# Substitutions in a minibinder for canine NDUFAF3

The starting design is a 67-residue minibinder whose three helices and long loop lie against NADH dehydrogenase [ubiquinone] 1 alpha subcomplex assembly factor 3 (NDUFAF3).

Target sequence: MDVTPIIYANQNVITGYGKGKFFINDNIYLGSHIIFPNKIISYLNLNISNLENIIELLDETLDIVLIGTGKDHIFLPNEVKDNFLKRGFNLEHMSTGAVCRTYNILLYEGRNVCAALISL

Starting design: MTREERLARRARRLFGNFKFLEADDREPADFFRRLANDPALSRSSRRRSRETYEFLAMRRREYLRRR

This is the structural model for those sequences.
């Protein structure tokens, strides 16, 4: 009998990315999205200039918020990071591909994490 | 089970059906290195982050060698 941990059995795992798409478990998602372990929110106009709008969508229990900034890593203004921190959210940013891989690792480690992904 | 074998099994679980996430893991490795040295985290969290960093550094070395 397979005793795979329950965390993986029912959670959103990012299995691929590229060409404007994300592969999550057995499904394909076009364009930018916010990925939580147990829900996915489509956010097609997500970009650096409107990231703060996602704060109202975040679960208060998140350990970390990962921002995928697209093909290349783009540093976020300190003001943006401070606005998330004021609401209790720790923010990390990387290129979108790096975030996809980091999200899976954190998910495996049992962390409550989300990935806001600007598509690439 | 050796350390190398444990790391390989961890890679399979993390990247499972998508063996082809062929990418430079510099950014994720840097992130976990910072967590491994973060005094605000518990000792066990820092140790776990160190193991993840070492795994990513090993994968990165292999990625760079193949290019």
């Amino acid at each position: 009998m397979d005793v795979t941990p329950i965390i993986y059995a029912n959670q959103n795992v990012i299995t691929g990315y590229g060409k404007g798409k994300f592969f999550i478990n057995d499904n394909i998602y076009l364009g930018s999205h916010i990925i939580f372990p147990n829900k996915i929110i489509s956010y097609l106009n997500l970009n650096i200039s409107n990231l703060e709008n996602i704060i109202e969508l975040l679960d208060e229990t998140l350990d970390i918020v990962l921002i995928g900034t697209g093909k290349d890593h783009i540093f976020l203004p300190n003001e943006v990071k401070d606005n998330f921190l004021k609401r209790g959210f720790n923010l990390e940013h990387m290129s979108t591909g790096a975030v996809c891989r980091t999200y899976n690792i954190l998910l495996y480690e049992g962390r409550n994490v989300c990935a806001a992904l600007i598509s690439l | 089970m050796t350390r190398e074998e444990r790391l390989a099994r961890r890679a399979r679980r993390l990247f499972g059906n998508f063996k082809f996430l062929e990418a430079d893991d510099r950014e994720p490795a840097d992130f976990f290195r910072r967590l491994a040295n973060d005094p605000a985290l518990s000792r066990s969290s820092r140790r776990r982050s160190r193991e993840t960093y070492e795994f990513l550094a090993m994968r990165r070395r292999e990625y760079l060698r193949r290019r």

On binder helix 2, Phe31 and Phe32 cover a largely hydrophobic patch including target Met94, Thr102, Ile105 and Leu106. Helices 1 and 3 also meet target Ile105, while the loop runs past target Thr15 and Arg101. All structures and outcomes here come from computation, with nothing measured in an assay.

Each mutant is made from, and compared with, the reference: the best design so far. Substitutions are always in the binder.

## 1. What do Leu21 to Glu and Asp25 to Trp do?

Prediction: The mutant ranks worse. Loop position 21 has no stable target contact either way, but Trp25 gives up the salt bridge to target Arg101, and the binder shifts. Losing that charge pair is a plausible cause.

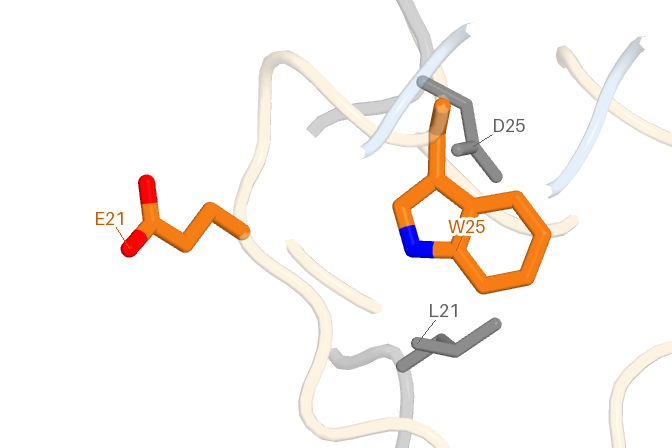
Leu21 to Glu and Asp25 to Trp, with old side chains (gray) overlaid on the new pose (orange) and no target residue (otherwise blue) near enough to draw. Dashes in these pictures mark polar contacts in a single prediction; a bond that most other predictions lack is treated as absent in the text.

## 2. What follows from Glu27 to Lys and Arg48 to Glu?

Prediction: Binding is far less likely, by the model, which cannot place the binder reliably. Glu27 hydrogen-bonds to target Ser95 in the reference, and Arg48 lies against target Glu109. Reversing both charges may disrupt the first pairing and make the second repulsive.

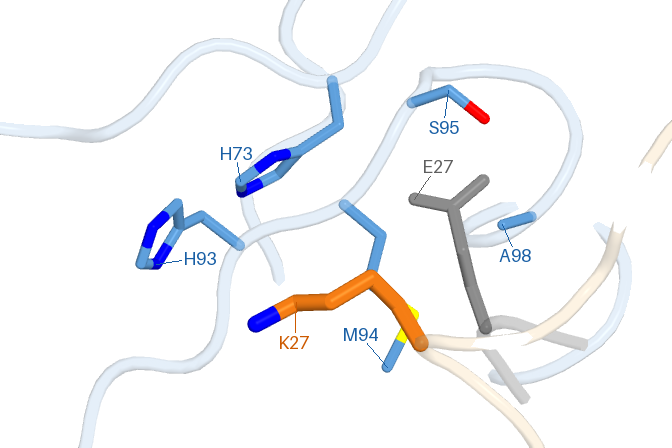
Glu27 to Lys, near target Met94, Ser95 and Ala98.

## 3. How do Arg13 to Ile and Arg48 to His fare?

Prediction: The modelled interaction gets weaker. Ile13, on helix 1, touches target Pro5, Tyr8 and Tyr108 but loses arginine's hydrogen bond to the last. His48 only grazes target Glu109. The added nonpolar contact apparently fails to compensate.

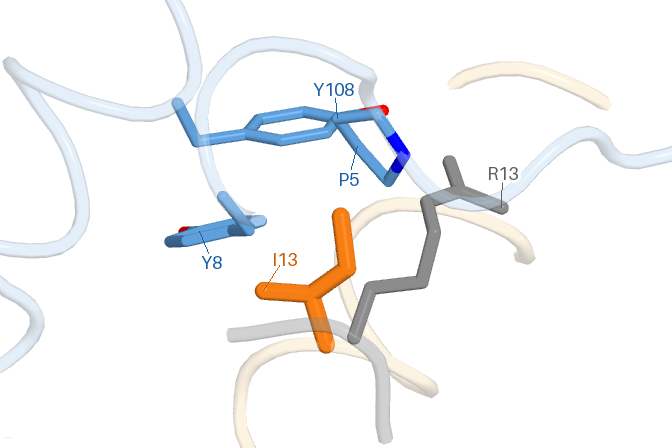
Arg13 to Ile, with target Pro5, Tyr8 and Tyr108.

## 4. What about Glu27 to Phe and Pro28 to Phe?

Prediction: This mutant ranks far worse, and its placement is uncertain. The original residues start helix 2 close against target Ala98. Two bulky rings may not fit there, and phenylalanine cannot replace glutamate's hydrogen bonds to target Ser95.

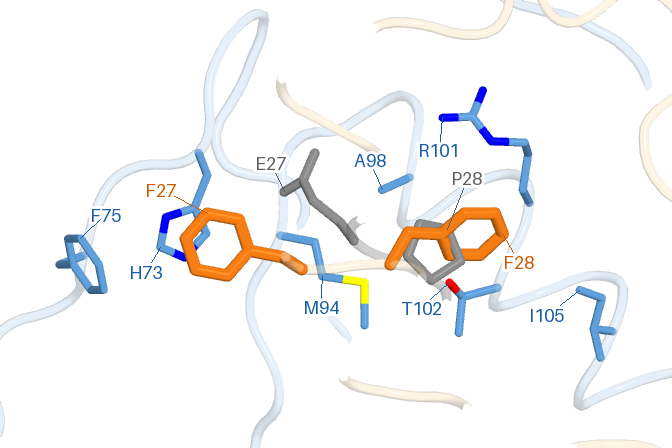
Glu27 to Phe and Pro28 to Phe, near target Met94 and Ala98.

## 5. What happens with Leu14 to Phe and Phe32 to Ala?

Prediction: The design is predicted to bind much more weakly, without a dependable pose. In the reference, Leu14 meets target Ile105 and Tyr108, and Phe32 covers target Thr102, Ile105 and Leu106. Alanine could leave a cavity, while the larger Phe14 could crowd its neighbours.

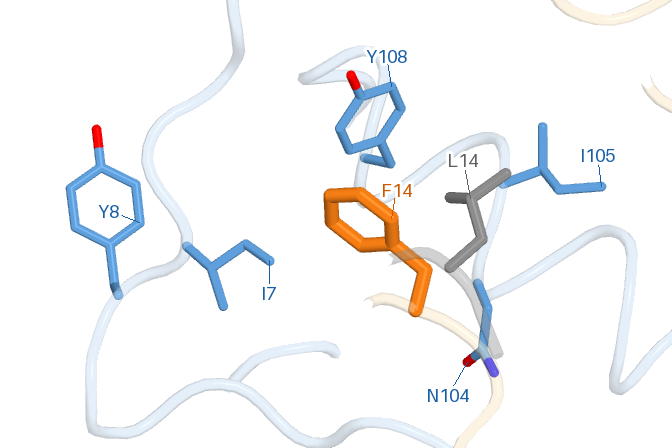
Leu14 to Phe, beside target Ile105 and Tyr108.

## 6. What do Glu22 to Asp and Phe55 to Met do?

Prediction: The mutant ranks better and becomes the reference, so both substitutions carry forward. Neither loop position 22 nor helix 3 position 55 holds a target contact, before or after. Binder Lys19 gains a backbone hydrogen bond with target Thr15, hinting at an indirect effect that the contacts cannot assign to either substitution.

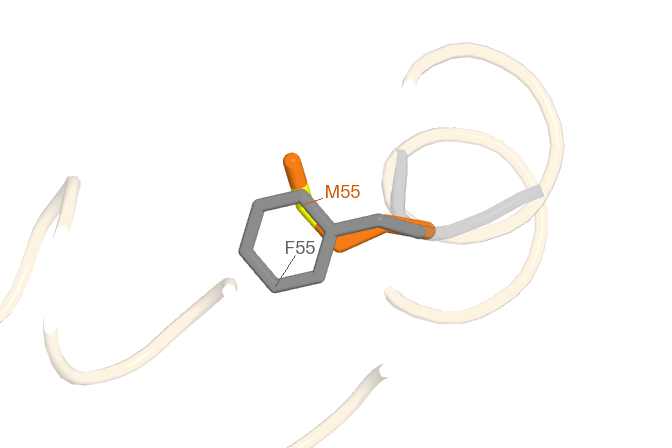
Phe55 to Met, with no target residue near enough to draw.

## 7. How do Phe20 to Leu and Thr52 to His fare?

Prediction: Binding is expected to weaken. Phe20 rests on target Gly16, Tyr17 and Phe23, contacts that leucine loses, and the loop's backbone bonds to target Thr15 and Arg101 go too. His52 retains threonine's partners, target Ile105 and Glu109, so the loop substitution looks the likelier cause.

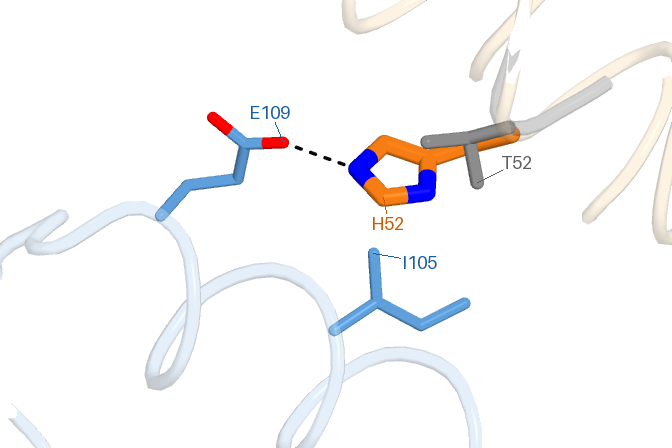
Thr52 to His, with target Ile105 and Glu109.

## 8. What follows from Phe15 to Tyr and Lys19 to Glu?

Prediction: The modelled interaction gets much weaker. The ring at position 15, now more polar, moves from target Ile105 to Arg101. Glu19 lacks the backbone bond to target Thr15, and binder Asp24 loses its bond to target Arg101, suggesting an unseated loop.

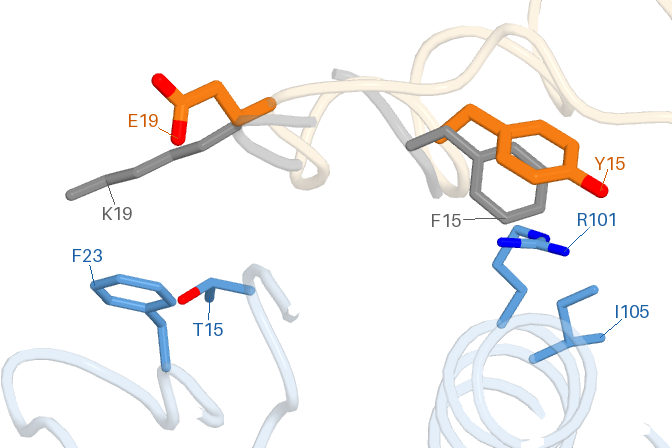
Phe15 to Tyr and Lys19 to Glu, near target Thr15, Arg101 and Ile105.

## 9. What about Asp24 to Phe and Phe31 to Met?

Prediction: The pair ranks far worse, with no trustworthy placement. In the reference, the Asp24 backbone bonds to target Arg101, and Phe31 spans target Ile64, Glu92, Met94, Thr102 and Leu106. Flexible methionine may fill that site poorly, and Phe24 may reshape the loop.

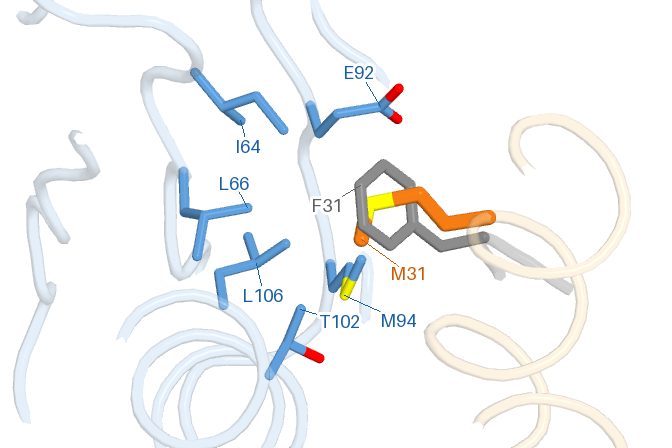
Phe31 to Met, among target Ile64, Met94, Thr102 and Leu106.

## 10. What happens with Phe15 to His and Leu21 to Tyr?

Prediction: By the model, this design is less likely to bind. His15 loses phenylalanine's contact with target Ile105, Tyr21 loses leucine's with target Arg101, and the binder moves. Polar histidine is probably a poorer partner for isoleucine.

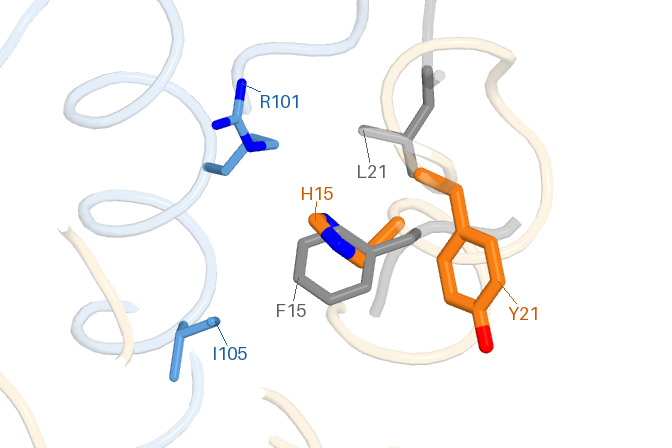
Phe15 to His and Leu21 to Tyr, with target Arg101 and Ile105.

## 11. What do Arg13 to Tyr and Glu27 to Leu do?

Prediction: The mutant ranks worse. Tyr13 exchanges the hydrogen bond to target Tyr108 for contact with target Thr4, Pro5 and Ile7. Leu27 touches target His73 and Met94 but forfeits the bonds to target Ser95. Packing seems a poor trade for these polar links.

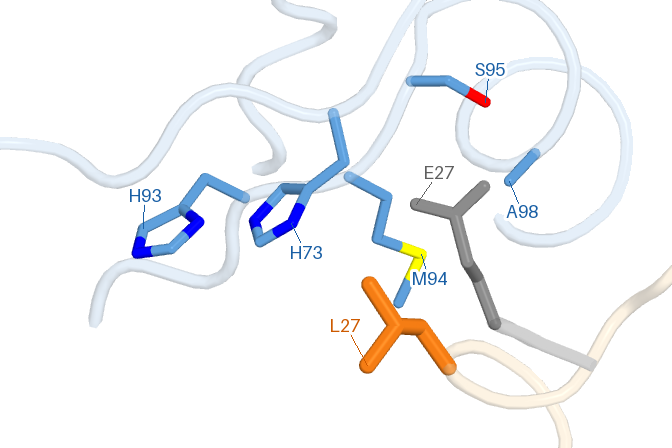
Glu27 to Leu, near target His73, Met94 and Ser95.

## 12. How do Arg13 to Gln and Phe18 to Leu fare?

Prediction: Weaker binding is predicted. Gln13 only brushes target Tyr108, arginine's hydrogen-bond partner. Phe18 reaches target Ile14, Thr15, Tyr17, Arg101 and Asn104, of which leucine keeps just Thr15. Both replacements may be too short.

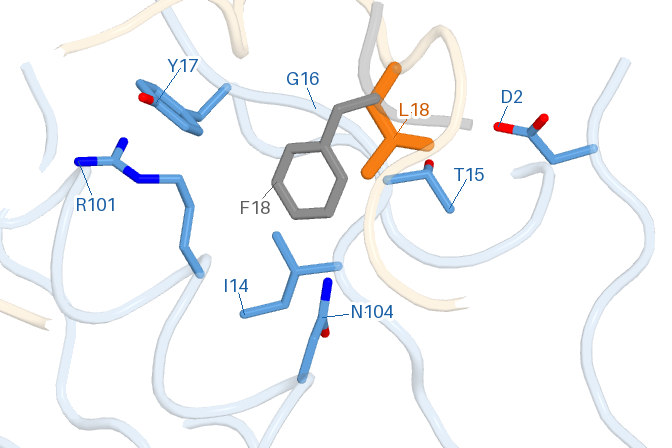
Phe18 to Leu, near target Ile14, Thr15, Tyr17 and Arg101.

## 13. What follows from Asn17 to Gly and Pro28 to Ala?

Prediction: The ranking is essentially unchanged, and the reference stays. Position 17 skims target Thr15 either way, and Ala28 touches target Ala98 more lightly than proline does. The Lys19 backbone switches from target Thr15 to Arg101, and binder Asp24 gains a bond to target Tyr17, so gains may offset losses.

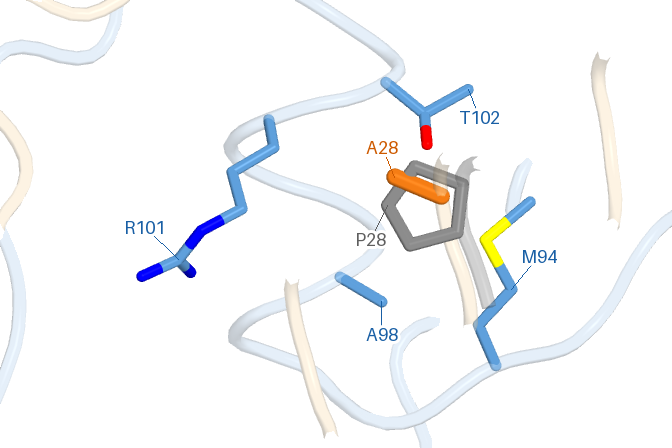
Pro28 to Ala, beside target Ala98, Arg101 and Thr102.

## 14. What about Phe20 to Met and Glu27 to Arg?

Prediction: The design ranks far worse. Met20 lets go of target Gly16, Tyr17 and Phe23, and Arg27 hydrogen-bonds to target His73 instead of Ser95. Disturbing both the loop and helix 2 could explain the large drop.

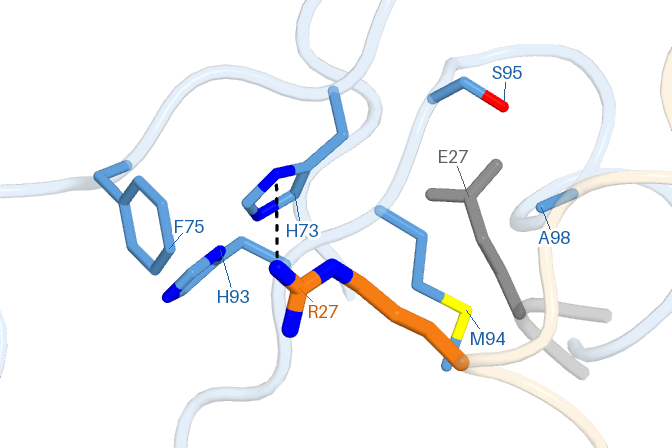
Glu27 to Arg, near target His73, Met94 and Ser95.

## 15. What happens with Arg10 to Gln and Phe20 to Leu?

Prediction: The modelled interaction weakens. Neutral Gln10 loses helix 1's salt bridge to target Glu109. Leu20 this time stays on target Thr15, Gly16 and Tyr17, but misses target Phe23, and binder Lys19 loses its backbone bond. Either substitution could be responsible.

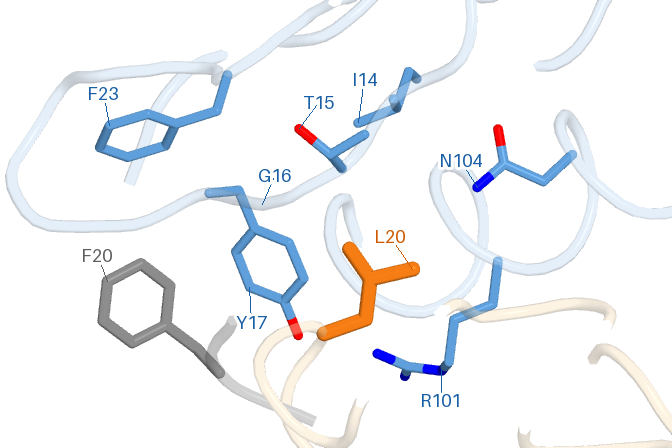
Phe20 to Leu, near target Thr15, Gly16, Tyr17 and Phe23.

## 16. How do Arg10 to Glu and Phe31 to Tyr fare?

Prediction: The model finds binding less likely. Glu10 touches target Tyr108 but cannot form a salt bridge with the like-charged target Glu109. Tyr31 keeps phenylalanine's contacts except target Ile64, perhaps because its hydroxyl suits that nonpolar spot poorly.

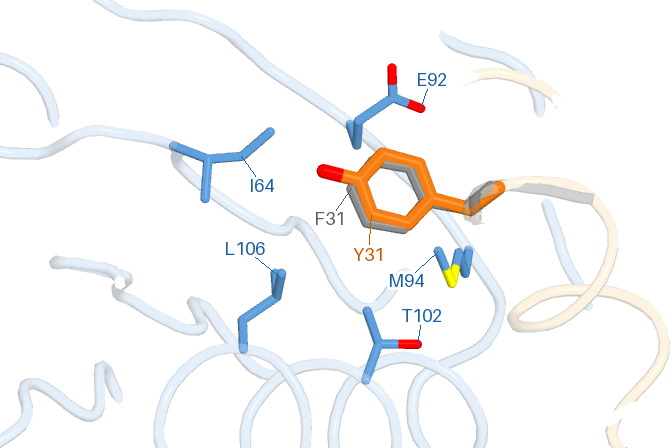
Phe31 to Tyr, among target Ile64, Glu92, Met94 and Leu106.

## 17. What do Lys19 to His and Phe32 to Leu do?

Prediction: The mutant is predicted to bind far more weakly. His19 loses the backbone bond to target Thr15, and the smaller Leu32 keeps target Ile105 but not Thr102 or Leu106. New hydrogen bonds from helix 3 to target Glu109 and Arg111 apparently cannot make up the difference.

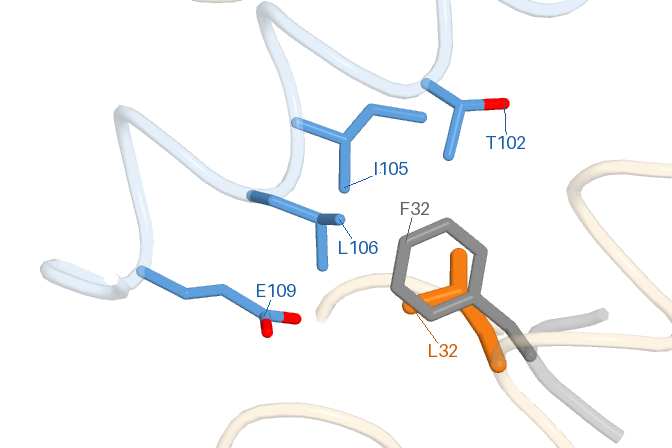
Phe32 to Leu, with target Thr102, Ile105 and Leu106.

## 18. What follows from Lys19 to Arg and Leu21 to Pro?

Prediction: The modelled interaction gets much stronger, and this mutant becomes the reference. Arg19 pairs backbone to backbone with target Tyr17 as well as Thr15. Pro21 rests on target Tyr17, whereas leucine meets target Arg101. Binder Phe20 gains target Ile14 and Thr15, although binder Phe18 sheds some contacts. Proline may stiffen the loop into a shape suited to strand pairing, but neither substitution is tested alone.

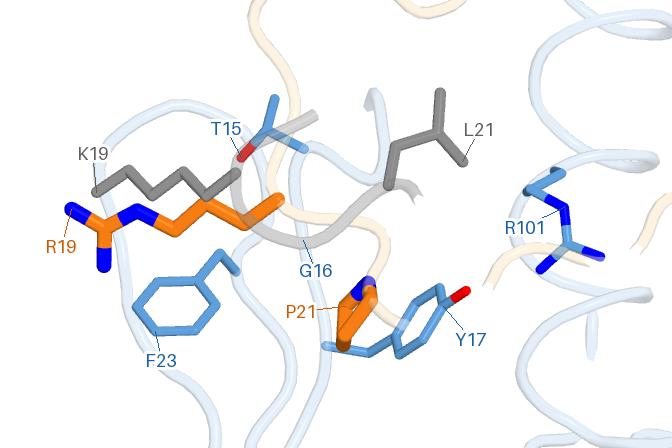
Lys19 to Arg and Leu21 to Pro, near target Thr15, Tyr17 and Arg101.

## What does this target want from a binder?

The best design is mutant 18, which ranks far better than the start and has a confidently predicted interface. It carries Lys19 to Arg, Leu21 to Pro, Glu22 to Asp and Phe55 to Met.

Final design: MTREERLARRARRLFGNFRFPDADDREPADFFRRLANDPALSRSSRRRSRETYEMLAMRRREYLRRR

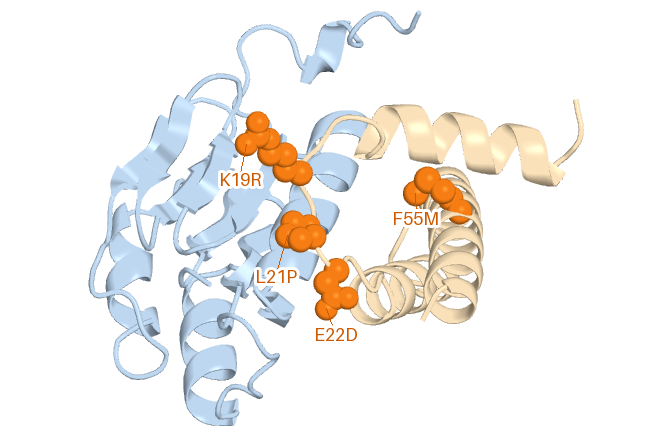
The final complex, with the target pale blue, the binder pale orange and the substituted side chains as orange spheres.

Because substitutions come in pairs, preferences at single positions are inferences. The predictions favor a hydrophobic centre, with binder Phe31 and Phe32 over target Thr102 and Leu106, and binder Leu14 and Phe15 against target Ile105. Around it they favor matched polar partners: binder Arg10 with target Glu109, binder Asp25 with target Arg101, binder Glu27 with target Ser95, and binder Arg13 beside target Tyr108.

In the loop, they favor Phe18 and Phe20, with Arg19 and Pro21 accompanying backbone pairing along target Thr15 to Tyr17. They disfavor shrinking the interface phenylalanines or making them polar, reversing the surrounding charges, and trading hydrogen bonds for bulk.